Mutating a nanobody against a cytochrome c domain

Methionine is the most distinctive residue at this site, with three of these flexible, greasy side chains on one largely helical surface. The target is a cytochrome c domain-containing protein from Pseudomonadota, and the binder is a 116-residue nanobody.

Target sequence: MFLTQSFQLRSWGVFLGMWICALSQGHAADVKAGQVKAGMCATCHGANGLSTMPNAPHLAGQPAIYIEEQLKQYRSGKRSNEVMAVMAKPLTDKEIEDLAAWYASIPIEVGQPR

Starting nanobody: EVQLQASGGGLVQAGGSLRLSCAASRSLSSLIYMGWYRQAPGKQRELVASIFSNGDTYYPDSVKGRFAISRDNAENTVYLQMNSLKPEDTAVYYCNTLTGDLRLFWGQGTQVTVSS

In silico complex, binder last:
């Protein structure tokens, strides 16, 4: 009796189709939604991810995984920055994924170093 | 430089309502964020409401459904409507703002006391 219950709980974690997969299911990252949401970021990071602010990095072309992890860390407080904590706090996981996809989709070209 | 004036605090019975005001010395359209925070004695300051330039708002679960942030661009003022107040809402309430040059500015606190 316990073995079948435990086995179903483990299978539940793997097959998650009924509960957690359904909750986390719903979308590939949406680049267009990310672009719209990036409007709240543009004052500091630039509308195309090229910042004109000395303390705001360029975001254009950064890897989506990196952007996603940094936003989650700002939101949780694991990465400290008073301004980014304010900006990241209201973001949902969906919005973070979409923002990351938008900025990562922006092409960049590297100029020759001097 | 932005100066913020928070007001509207006071004493209220549990279950009552208050509206806090935060008047800004600059047009709200030049600000990317306005927030309300509270600090109870012996506790750390915590966020209770925020509003962004695009109109998005955020509330932690402890106040969601009871507190509402809004802005009046003509008066350069952000409001915090606090309903169904509880004794645990007793704190000094502060507003802050973020300008486009990545600077945060804080207002003076206003005391809110909720009696049981």

All structures and effects here come from computation, not experiment. Numbering runs sequentially along each chain, with no antibody scheme. Each mutant is compared with the template, meaning the best design so far. The first template is the starting nanobody, which has no reliable placement on the target.

The first mutant combines Y33W, F52I and D101W, and I'd call it a loser for predicted binding. It puts tryptophans in CDR1 and CDR3 and removes a ring from CDR2. Neither design docks convincingly, so there are no contacts to explain the drop.

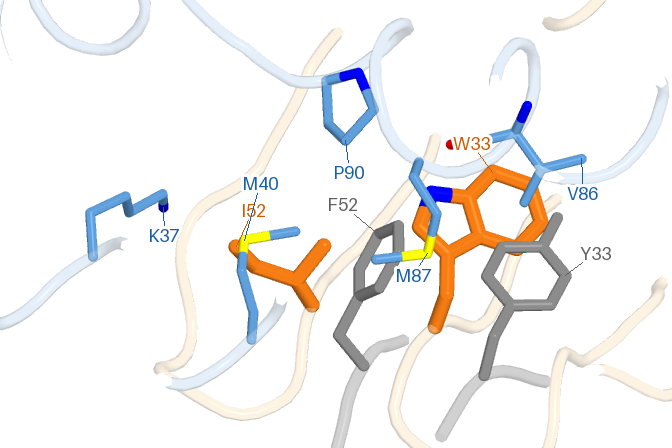
F52I and Y33W near target K37, M40, V86 and M87, with old side chains gray, new ones orange and target residues blue. These views use one predicted model apiece and draw its polar contacts as dashes; only those that persist from model to model count as bonds in the text.

With F52D, S53E and N96R introduced, predicted affinity rises. A definite binding mode appears: in CDR2, D52 rests against target M40 and E53 hydrogen-bonds to target T43, while R96 in CDR3 forms a salt bridge with target E82. Polar pairings like these plausibly fix the orientation, though no single mutation can take the credit. This becomes the template.

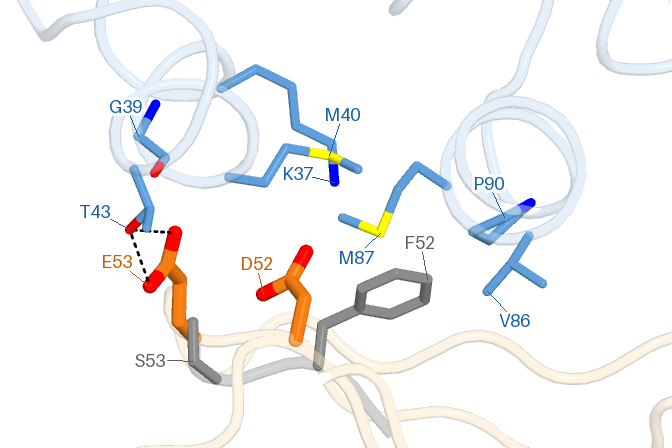
F52D and S53E with target K37, G39, M40 and T43.

Predicted binding for D52M plus Y58Q is about equal to the template's. In CDR2, methionine keeps the contact with target M40 and adds M87, and glutamine lies against target P90 as tyrosine did. Binder N54, however, loses its hold on target V36 and G39, which may cancel any gain. The template stays.

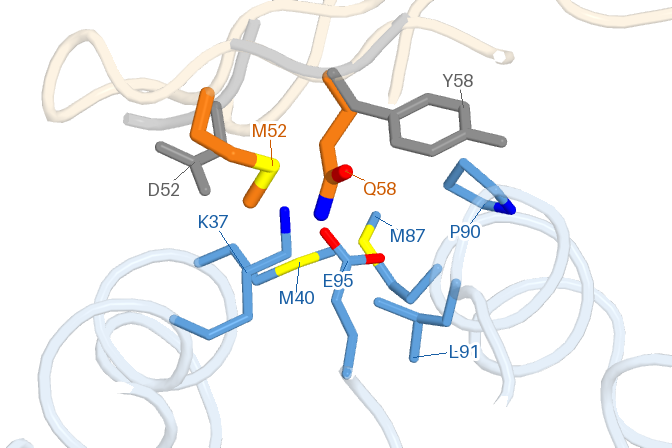
Y58Q and D52M with target M40, M87 and P90, the old binder overlaid on the new pose.

Now, when it comes to I32L with L104V, modelled binding gets much worse. In the template, I32 in CDR1 touches target T43 and M87, and L104 in CDR3 covers target E82, V83 and V86. The mutant cannot be placed reliably. Both swaps stay hydrophobic, so shape or reach probably matters at one position at least.

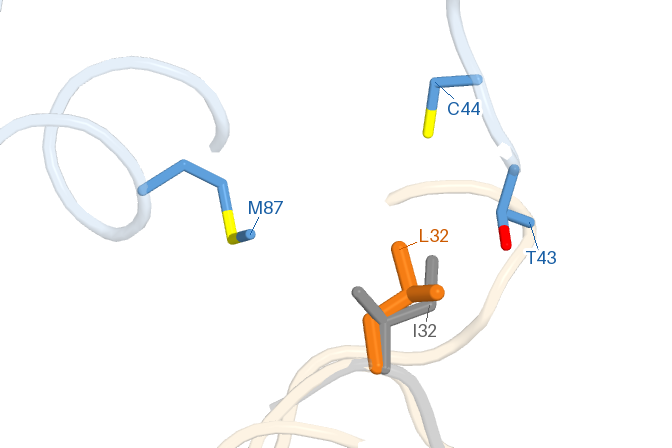
I32L overlaid on the template's pose, with target T43, C44 and M87.

The Y33K, L104K mutant is judged far worse in predicted binding. Y33 in CDR1 sits on target V86 and M87, and binder L104 shares that hydrophobic patch. Burying lysines there would probably be costly, and the defined pose disappears.

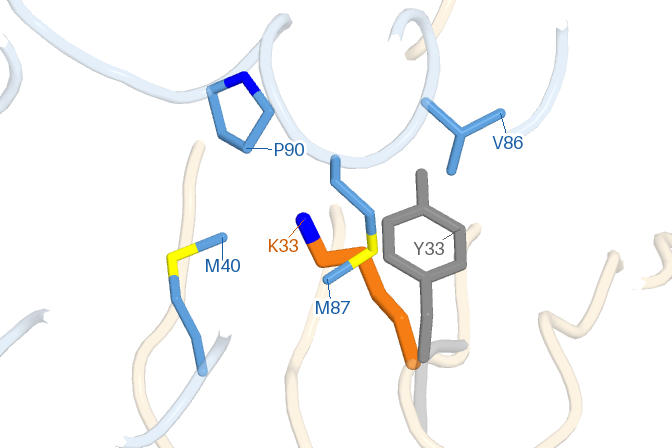
Y33K overlaid on the template's pose, with target M40, V86, M87 and P90.

I'd call the CDR2 trio S50F, E53L and N54I a heavy loser for expected binding. Binder S50 only grazes target P90, E53 bonds to target T43, and N54 bonds to the backbone of target V36 while touching G39. The replacements cannot make those hydrogen bonds, and phenylalanine may crowd the interface, but without a trustworthy pose I can't apportion blame.

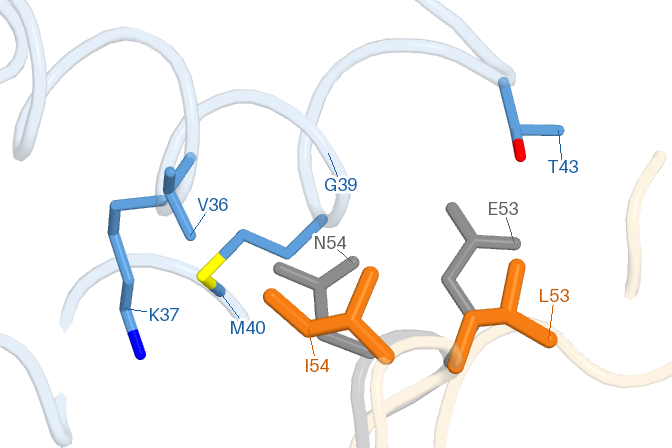
N54I and E53L with target V36, G39 and T43.

With R96H introduced alone, computed affinity falls sharply. The template's arginine pairs with target E82, whereas histidine is shorter and mostly uncharged. The mutant no longer docks clearly, which suggests that this salt bridge is an anchor.

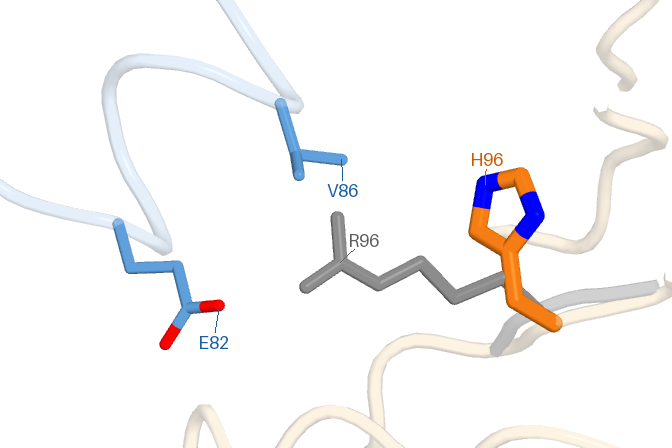
R96H overlaid on the template's pose, with target E82 and V86.

Predicted binding for L98I, D101I and L104D together, all in CDR3, is far below the template's. Binder L98 normally nestles against target V83 and M87, while D101 just brushes target M53. Aspartate at 104 would bring a negative charge beside target E82, one plausible reason why the placement becomes uncertain.

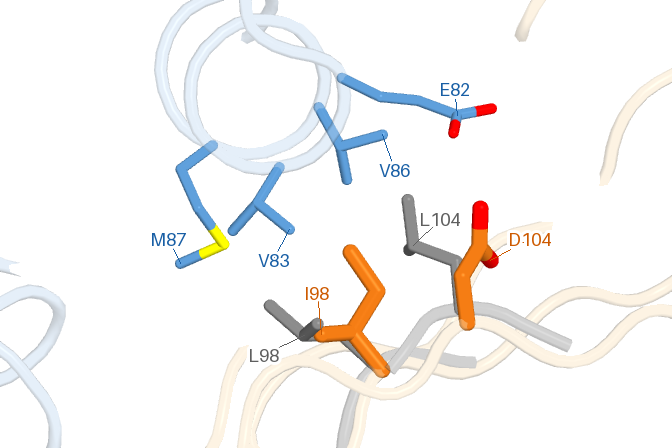
L104D and L98I overlaid on the template's pose, with target E82, V83, V86 and M87.

As for L102K, modelled binding gets much worse. This CDR3 leucine leans on target C44 and M53, and with lysine no dependable pose remains. That nonpolar, sulfur-containing spot seems a poor home for a charge.

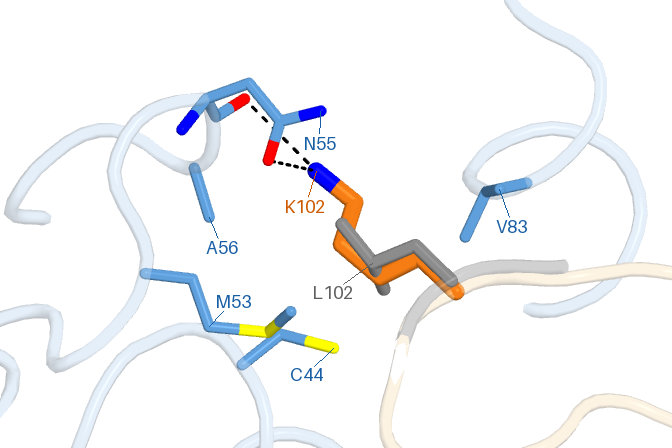
L102K with target C44, M53, N55, A56 and V83.

The Y33P, E53G mutant is predicted to bind far worse than the template. It gives up both the ring on target V86 and M87 and the hydrogen bond to target T43, and it finds no clear orientation. Proline and glycine may also disturb the loops themselves.

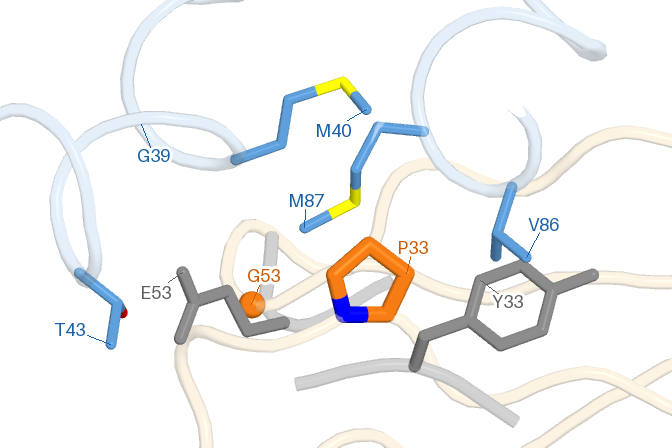
Y33P and E53G with target T43, V86 and M87.

I'd call N54I on its own a winner for predicted binding. Isoleucine surrenders the hydrogen bond to the backbone of target V36, keeps the contact with G39 and adds K37 and M40. The broader packing apparently outweighs the lost bond. So the earlier CDR2 trio probably suffers from S50F, E53L or the combination. N54I joins the template.

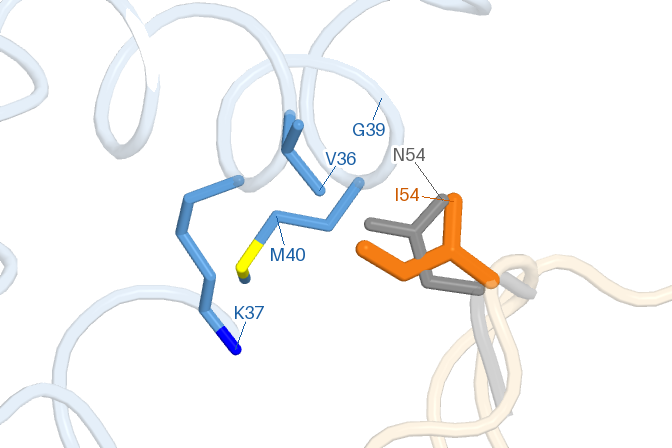
N54I with target V36, K37, G39 and M40.

With E53Q and L102M introduced, expected affinity rises a lot. Binder Q53 still bonds to target T43, and now also touches target M40 and bonds to the backbone of G39. An amide can donate a hydrogen bond to a carbonyl, which a charged glutamate cannot. Binder M102 keeps target C44 and M53, drops the contact that leucine makes with V83 in this template, and reaches the target's loop at N55 and A56. Like lysine it is long and flexible, but it brings no charge. Either mutation could drive the gain, and both are carried forward.

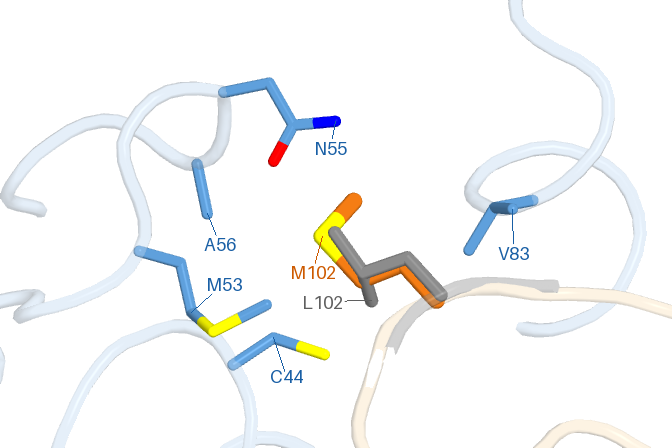
L102M with target C44, M53, N55, A56 and V83.

Predicted binding for Y33L with D52I is far weaker than the new template's. Leucine keeps target V86 but loses M87, which binder I32 picks up. By now binder D52 has a salt bridge to target K37, and isoleucine forfeits it while staying on target M40. Binder I54 also slips off K37.

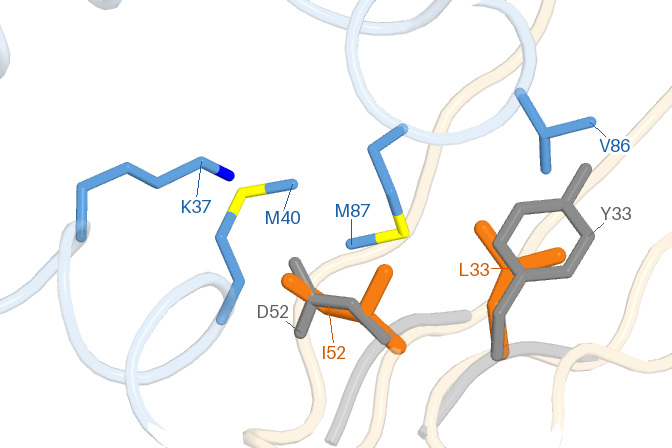
Y33L and D52I with target K37, M40, V86 and M87.

When it comes to Y33V, D52E and L104Y, computed binding gets much worse. The mutant shrinks the side chain over target V86 and M87, lengthens the acid facing target K37, and adds bulk by target E82 and V83. No credible pose survives to show which matters most.

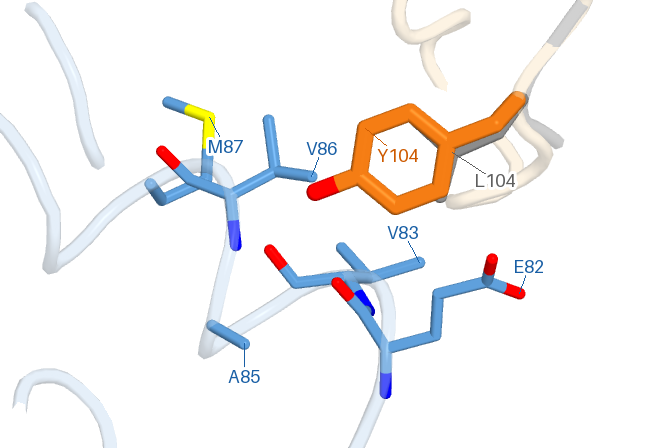
L104Y overlaid on the template's pose, with target E82, V83, A85 and V86.

The single Y33L mutant is judged worse in predicted binding. Leucine still touches target V86 and M87, and binder I32 gains M87, so the contacts alone don't explain it. Perhaps a flat ring covers the patch better. The drop is milder than with D52I added, suggesting that aspartate earns its place once it pairs with target K37.

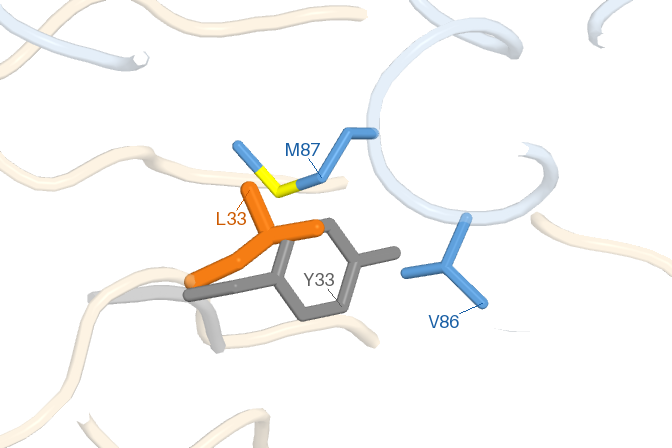
Y33L with target V86 and M87.

I'd call Y33G a big loser for modelled binding. Glycine makes no lasting contact with the target. Binder I32 takes up target M87, and binder R96 meets target V86 but loses its salt bridge to E82. The tyrosine may therefore help position the arginine as well as cover the patch.

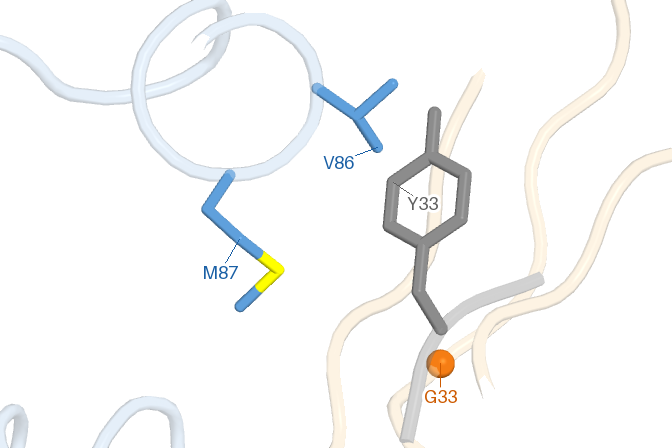
Y33G with target V86 and M87.

The best design overall carries F52D, S53Q, N54I, N96R and L102M. It has a confidently modelled interface and is predicted to bind far better than the starting nanobody.

Final sequence: EVQLQASGGGLVQAGGSLRLSCAASRSLSSLIYMGWYRQAPGKQRELVASIDQIGDTYYPDSVKGRFAISRDNAENTVYLQMNSLKPEDTAVYYCRTLTGDMRLFWGQGTQVTVSS

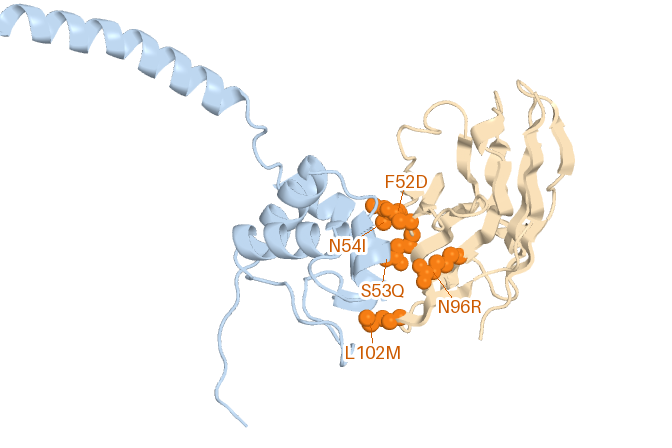
The whole final complex, with the target pale blue, the binder pale orange and side chains that differ from the start as orange spheres.

For this target, the predictions favor a hydrophobic center flanked by complementary charges. Binder Y33, L98 and L104 cover target V83, V86 and M87, with the best evidence for keeping the tyrosine. Binder I32 and Y58 add packing on target T43 and P90. On one flank, target E82 calls for a long cation at binder position 96. On the other, target K37 pairs with binder D52 and the untested D56. The favored design also has an amide at 53 for target G39 and T43, an aliphatic side chain at 54, and a flexible, nonpolar one at 102 for target C44 and the nearby loop.

The predictions argue against shrinking Y33, replacing R96 with histidine, or putting charges on the hydrophobic contacts. Even conservative swaps at binder 32, 98 and 104 deserve caution, although that evidence comes only from combined mutations.